# Mutating a minibinder against the ClpP protease

The target is ClpP, the proteolytic subunit of the ATP-dependent Clp protease, from a Treponema species.

Target sequence: MYIEPRLPDHTDIWTANLKSRIVHCFGEIEENMAESIIAQLLYLDSQNNEEIQLYINSYGGEITAGMAIYDTMQHIKSPVRTICVGKAMSMGAVLLSAGEKGRRCILPHATVMIHQALGGAKGQSSDVEIEALELKYNKDMLNKLLAKNCGKKIDEVVKDTDRNTYLHGEDAVKYGIVDKVLSVNKD

The site is mostly helical and mixes acidic and hydrophobic side chains. The binder is a 63-residue miniprotein with three helices.

Starting binder sequence: MIEKDIRMLRVVAKGLPKEKRIKVLKTRIEMVDDLETESPKQKKWKREFKKKIEDFLREVEAE

This is the structural model for those sequences.
Amino acid sequence: MYIEPRLPDHTDIWTANLKSRIVHCFGEIEENMAESIIAQLLYLDSQNNEEIQLYINSYGGEITAGMAIYDTMQHIKSPVRTICVGKAMSMGAVLLSAGEKGRRCILPHATVMIHQALGGAKGQSSDVEIEALELKYNKDMLNKLLAKNCGKKIDEVVKDTDRNTYLHGEDAVKYGIVDKVLSVNKD
Amino acid sequence: MIEKDIRMLRVVAKGLPKEKRIKVLKTRIEMVDDLETESPKQKKWKREFKKKIEDFLREVEAE
């Protein structure tokens, strides 16, 4: 069992990061994580409208949960800096792209991956038909958002997401999903 | 999916000013409207989804 480190005043490190306006989207995106991130974003925005830093290390997850985070980021007053650490894939990539223009960042060795929602109709039941429609709805929505945030035409994004497309470092900047690669500190 | 999406929309709306809540909901209605459907079941699903978002929009507008 891993025990989280505690600061000298018994504050856990995640609470200390929140005080510094740092929020983490680490792991699978699902309803409980989304509610937690949204609560943190709203709380910080209520304290002041200074920059919020959202660190992303995620392969994605539930689209509805991710969209709730996305919508909150777009409608609070505080600018949100997004920082990809490790990976930002699928819905994680969409959230990365949703940061304030000029403040979307990737670490030098981190990976961005975009792809369309996977799936297909199986069998002949009406439930399969509805599942296919739900998948198309989600695919269309995410591709439109990605196109908007990357400054690309929807047709380009549809083509690029037809399979897994990996973007590293400056390739992510060139694609338009982030604005800069954060270099290591040096003297 | 419809119920989960509406639930998450309510979570988002709870924290936003009224004008922004309306904008989020109207944007989502446009996304649903853009969805092409062919079969009667698909058209019914789209109508039900849109209706649920519109009902929520009416709740917000009445506040």

Binding effects are estimated from computed structures, and neither has been checked by experiment. Each step makes one or more mutations in the baseline, the best design so far, and is compared with it. Mutations always refer to the binder.

## Step 1: D5Y

D5Y is disfavored by the calculation. Asp5, in the binder's first helix, rests against the target's Thr64. Tyrosine keeps that contact and also reaches the target's Tyr137, forming a hydrogen bond. The added contacts do not explain the decline, and Asp5 stays.

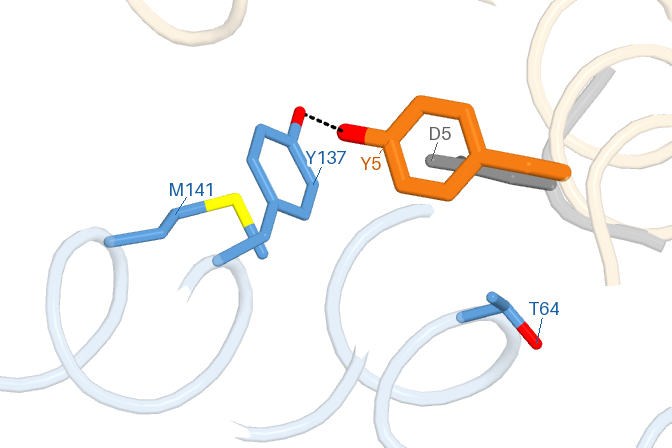
D5Y near the target's Thr64, Tyr137 and Met141, with the old side chain gray, the new one orange and target residues blue. Throughout, dashed lines are the polar contacts of just the one model drawn; the text counts only contacts that most of the models share.

## Step 2: R7H and K41Q

Together, R7H and K41Q are disfavored. In the first helix, Arg7 forms salt bridges with the target's Glu31 and Glu35. In the third, Lys41 hydrogen-bonds to the target's Ser126 and touches Ile130. Losing positive charge may be costly at this acidic site, but the mutant cannot be placed reliably, so its contacts are unknown. Neither mutation is kept.

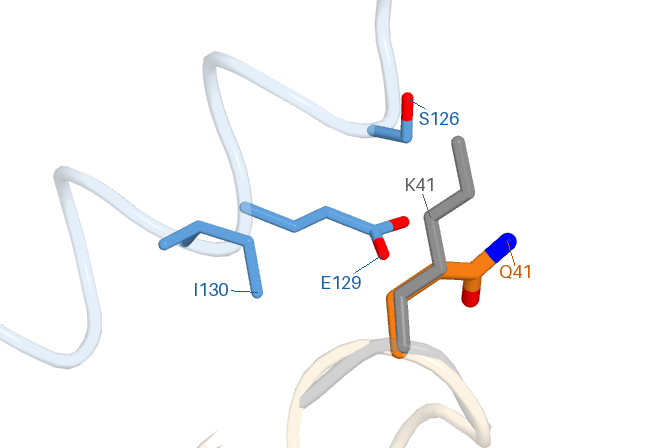
K41Q with the target's Ser126, Glu129 and Ile130.

## Step 3: D5E and E19D

The calculation favors D5E with E19D, and both enter the baseline. Glu5 keeps the negative charge on a longer side chain and still meets the target's Thr64. Position 19, in the second helix, has no lasting target contact as either residue. Elsewhere, the binder's Arg7 loses its bridge to Glu35 and its Met8 leaves Ala65. These contacts offer no clear reason for the gain.

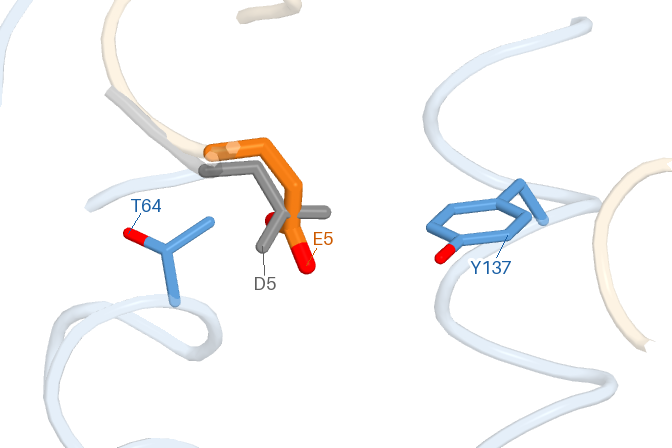
D5E with the target's Thr64 and Tyr137.

## Step 4: M31F

M31F is strongly favored and is carried forward. Met31, in the binder's second helix, touches only the target's Met141. Phenylalanine covers Met141, Lys144 and Leu145, while the binder's Val24 gains contact with Asp71. A broad, rigid ring probably buries more of this greasy patch, which can include the hydrocarbon stem of the lysine.

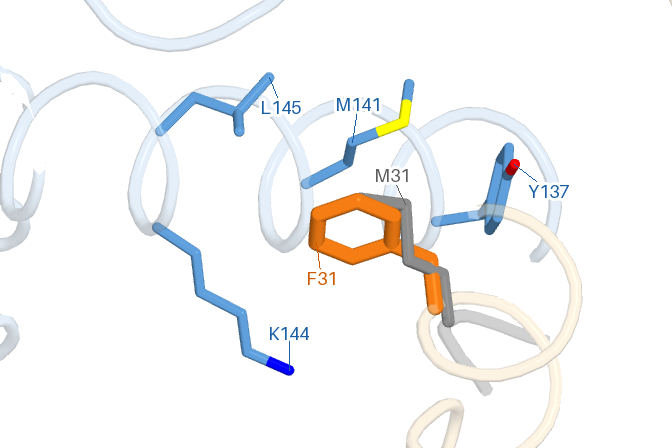
M31F with the target's Tyr137, Met141, Lys144 and Leu145.

## Step 5: F31W and F49L

Combining F31W with F49L is strongly disfavored, so both phenylalanines remain. Trp31 keeps the target's Met141 and Leu145 but trades Lys144 for Met67. In the third helix, Leu49 touches the target's Tyr137 as Phe49 does. Tryptophan may be too bulky, or leucine a poor substitute for a ring against tyrosine; the pair cannot tell us which.

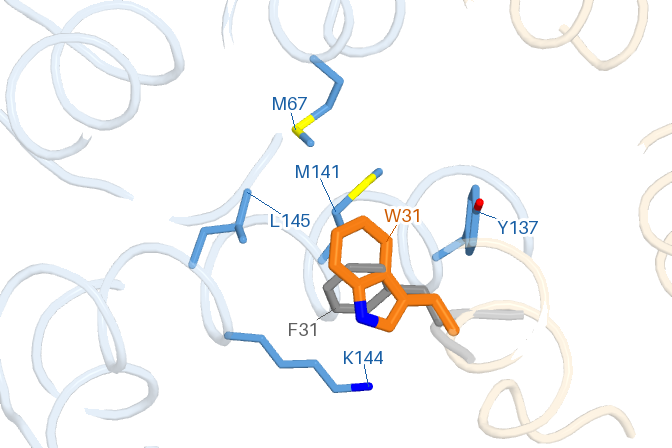
F31W with the target's Met67, Tyr137, Met141, Lys144 and Leu145.

## Step 6: R21K and E30G

R21K with E30G is favored by the calculation, and both join the baseline. These second-helix positions make no sustained contact with the target before or after. The first mutation conserves a positive charge, and the second removes a negative one. That might suit an acidic partner, but the contacts leave the improvement unexplained.

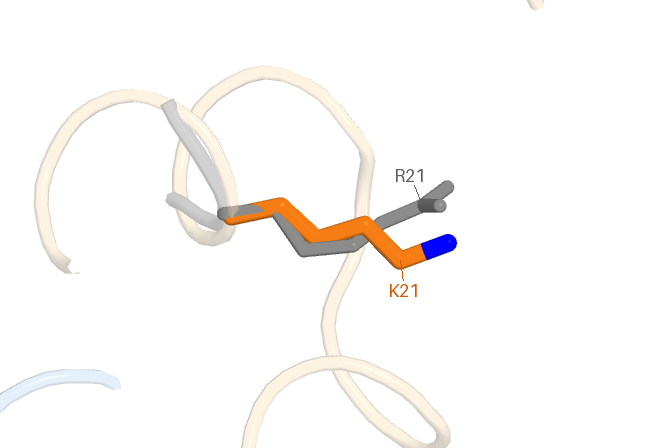
R21K, with no target residue near enough to be drawn.

## Step 7: L9Y and K20A

The calculation strongly disfavors L9Y with K20A, and both are dropped. Leu9, in the first helix, only grazes the target's Asp71, whereas tyrosine hydrogen-bonds to it and also meets Ala68. Ala20, in the second helix, still touches the target's His75 but has far less surface to offer than lysine. The binder's Glu5 also loses a hydrogen bond to Thr64 that it makes in the current baseline. Crowding at position 9 or thinner packing at 20 could be responsible.

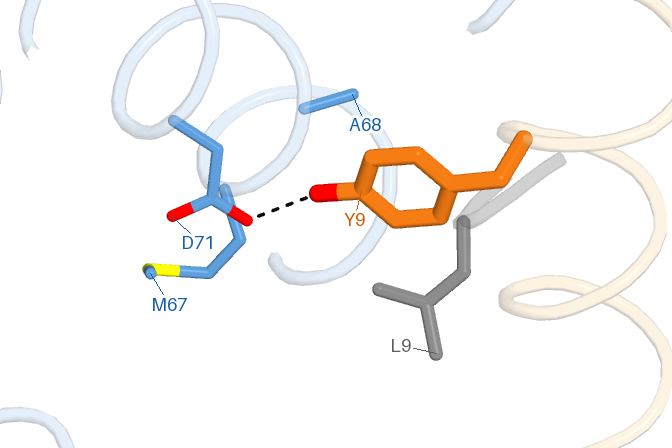
L9Y with the target's Met67, Ala68 and Asp71.

## Step 8: Q42W

On its own, Q42W is strongly disfavored. Gln42, in the third helix, lies against the target's Glu129 and Leu133. Tryptophan keeps both, adds Ala132 and Lys136, and hydrogen-bonds to the backbone of Glu129. However, the binder's Thr37 loses Leu133, so the large ring may disturb the neighboring loop. A longer set of contacts need not mean a better fit, and Gln42 stays.

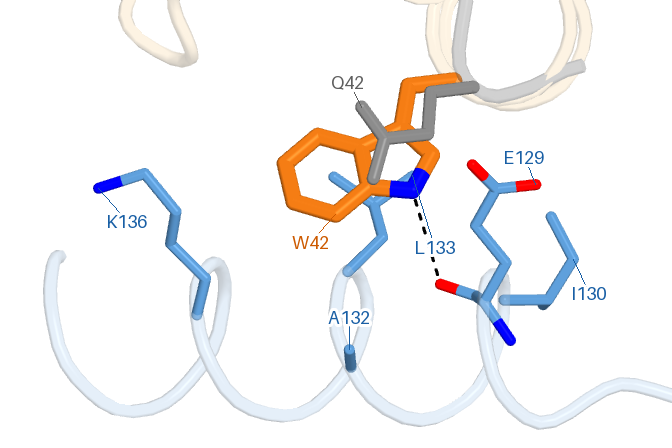
Q42W with the target's Glu129, Ile130, Ala132, Leu133 and Lys136.

## Step 9: L35Y and W45F

L35Y with W45F is strongly disfavored and is set aside. The binder's loop residue Leu35 fits against the target's Leu133, Lys136 and Tyr137; tyrosine retains only Tyr137 and adds Asp140. In the third helix, Trp45 covers the target's Ile130, Leu133 and Glu134, while phenylalanine exchanges Ile130 for Tyr137. Each mutation gives up a hydrophobic partner, a plausible source of the decline.

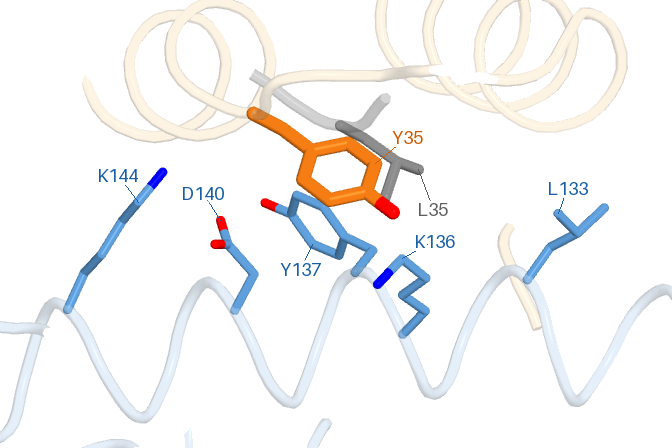
L35Y with the target's Leu133, Lys136, Tyr137, Asp140 and Lys144.

## Step 10: K20Y and V32T

The pair K20Y and V32T is strongly disfavored by the calculation, leaving the baseline unchanged. Tyr20 keeps lysine's contact with the target's His75 and adds Asp71, but the binder's Val24 loses His75. Farther along the second helix, Val32 sits against the target's Tyr137, which threonine hardly reaches. Replacing a methyl with a hydroxyl may weaken that packing, though the mutation at position 20 could matter as much.

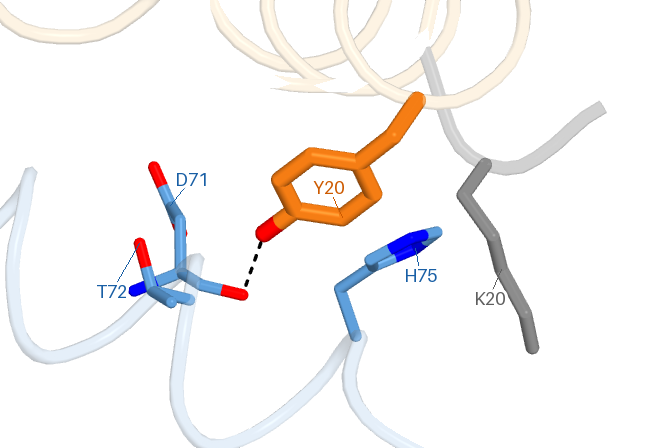
K20Y with the target's Asp71, Thr72 and His75.

## Step 11: F31K

The calculation strongly disfavors F31K, so Phe31 is retained. Lysine touches the target's Met141 but loses the ring's contacts with Lys144 and Leu145. The salt bridge from the binder's Asp34 to Lys144 also disappears. A flexible, positive side chain probably covers the patch poorly and may repel the target's lysine. This single mutation supports the reading that the position needs a well-fitting hydrophobe.

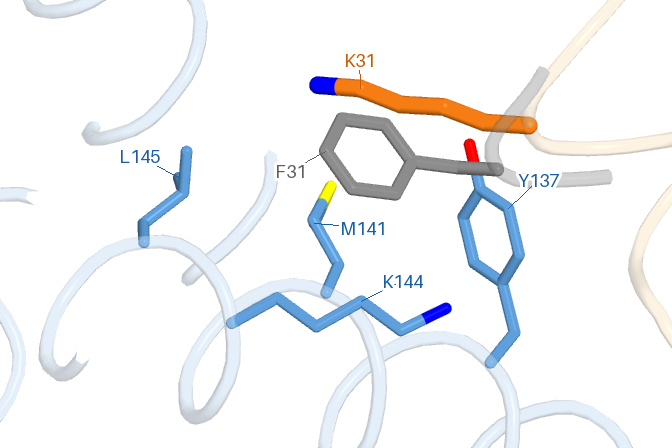
F31K with the target's Tyr137, Met141, Lys144 and Leu145.

## Step 12: E5Q and R7H

E5Q with R7H is about neutral in the calculation and is not adopted. Gln5 still touches the target's Thr64, but hydrogen-bonds to Glu134 and Asn138 instead. His7 only brushes the target's Glu31 and Glu35, giving up arginine's salt bridge to Glu31. The new bonds may offset that loss, or the bridge may matter little. R7H is tolerable here, which raises suspicion of K41Q in step 2, although the backgrounds differ.

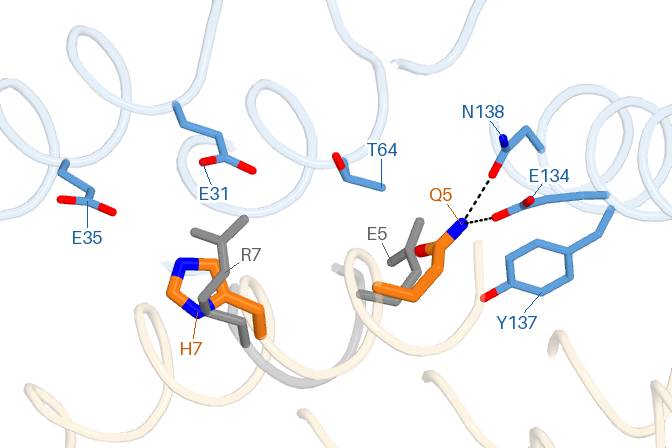
E5Q and R7H with the target's Glu31, Glu35, Thr64, Glu134, Tyr137 and Asn138.

## Step 13: R28Y

R28Y is strongly disfavored. Arg28, in the second helix, forms a salt bridge with the target's Asp71. With tyrosine, the whole binder shifts, and the ring lies against the target's Ala39 and Leu42. The binder's Met1 loses Tyr137, and its Lys4 and Glu5 lose interactions with Thr64. The charge pair likely helps fix the binder's position, and Arg28 stays.

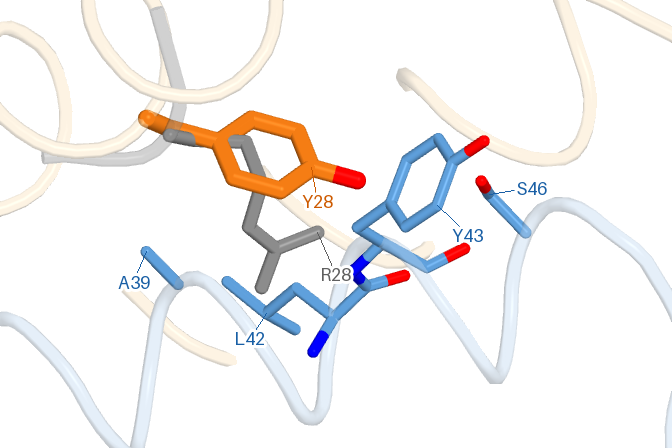
R28Y with the target's Ala39, Leu42, Tyr43 and Ser46, showing the old binder superimposed on the new pose.

## Step 14: R7K

R7K is neither favored nor disfavored to any clear degree. Lysine preserves arginine's salt bridge to the target's Glu31 and also rests against that residue. Either long, positive side chain appears to serve, and the baseline keeps Arg7.

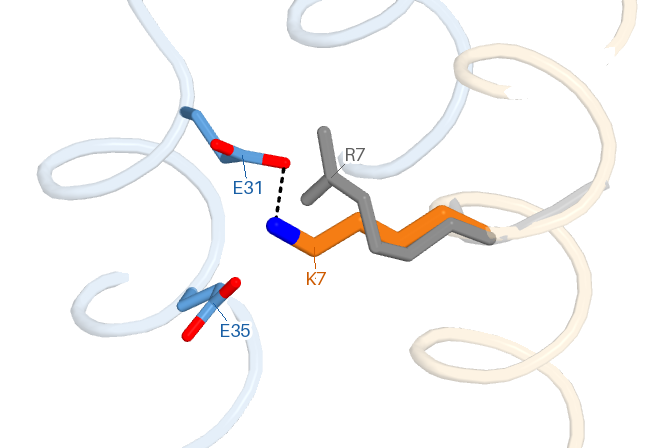
R7K with the target's Glu31 and Glu35.

## Step 15: L9I and F49K

Made together, L9I and F49K are strongly disfavored and are discarded. Ile9 loses leucine's marginal contact with the target's Asp71. Lys49 still meets the target's Tyr137, but replaces an aromatic ring with a charged chain. Both replacements of Phe49 so far occur in strongly disfavored pairs, which suggests a role for the ring without isolating it.

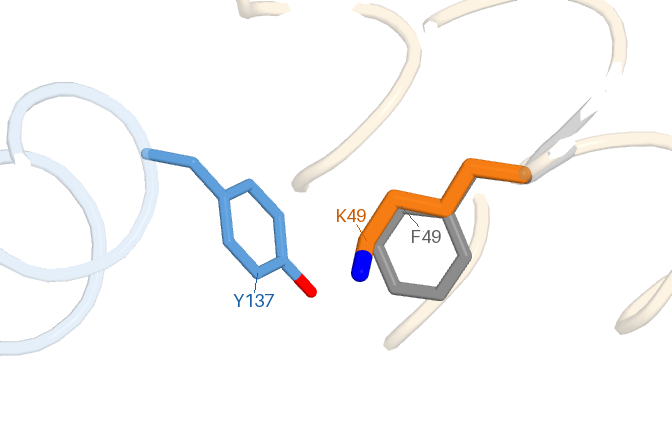
F49K with the target's Tyr137.

## Step 16: M1H and G15Y

M1H with G15Y is strongly disfavored by the calculation, and neither is retained. The binder's terminal Met1 touches the target's Glu134 and Tyr137; histidine gains a hydrogen bond to Glu134 but leaves Tyr137. Tyr15 makes fuller contact with the target's Leu42, which Gly15 only skims. Lost packing at the terminus may contribute, as may removing glycine where the first helix ends and the backbone turns.

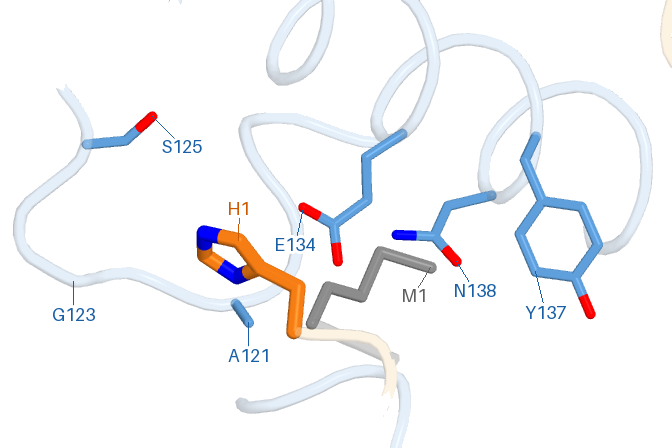
M1H with nearby target residues, including Glu134, Tyr137 and Asn138.

## Step 17: V12A and P40E

The calculation is essentially indifferent to V12A with P40E, so the baseline stands. Val12, in the first helix, touches the target's Ala68 and Asp71, while alanine keeps only Ala68. The binder's Met8 gains Ala65, perhaps in compensation. Position 40, in the third helix, makes no persistent target contact as proline or glutamate.

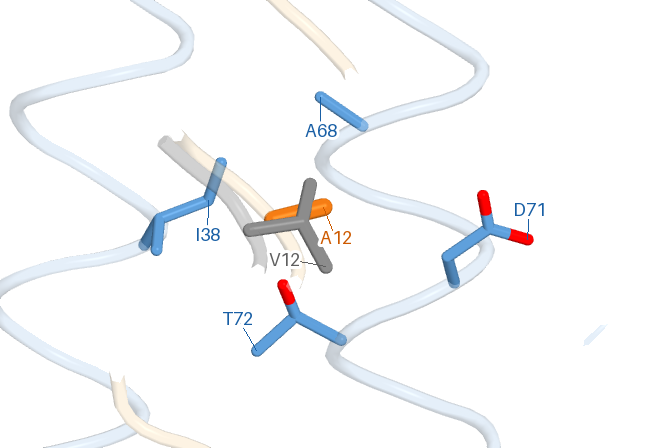
V12A with the target's Ile38, Ala68, Asp71 and Thr72.

## The resulting design

The best design is the baseline from step 6, carrying D5E, E19D, R21K, E30G and M31F. The calculation strongly favors it over the start, and its interface is predicted with confidence.

Final binder sequence: MIEKEIRMLRVVAKGLPKDKKIKVLKTRIGFVDDLETESPKQKKWKREFKKKIEDFLREVEAE

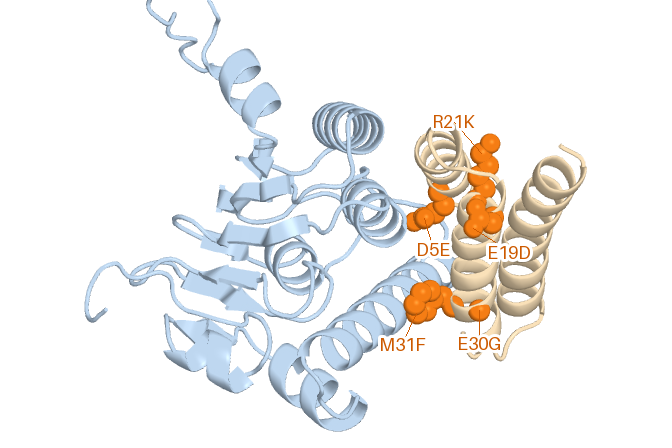
The final complex, with the target pale blue, the binder pale orange and side chains that differ from the start as orange spheres.

## What the target wants from a binder

The clearest predicted preferences are phenylalanine at binder position 31, covering the target's Met141, Lys144 and Leu145, and arginine at 28, paired with the target's Asp71. The predictions also favor keeping the binder's hydrophobic Val32, Leu35, Trp45 and Phe49 over the target's Ile130, Leu133 and Tyr137, although that evidence comes from paired mutations.

Around this core, the modeled interface uses the binder's Met8 near the target's Thr64 and Ala68, Lys20 and Val24 against His75, and Glu5 hydrogen-bonded to Thr64. Binder residues Lys4, Arg7, Asp34 and Lys41 form salt bridges with the target's Glu62, Glu31, Lys144 and Asp127, respectively. Position 7 accepts lysine as readily as arginine, and positions 12 and 40 appear tolerant.

The predictions argue against lysine at binder position 31, tyrosine at 5 or 28, and tryptophan at 42. They favor a ring where it fits the hydrophobic patch, and caution against adding bulk elsewhere merely to gain contacts.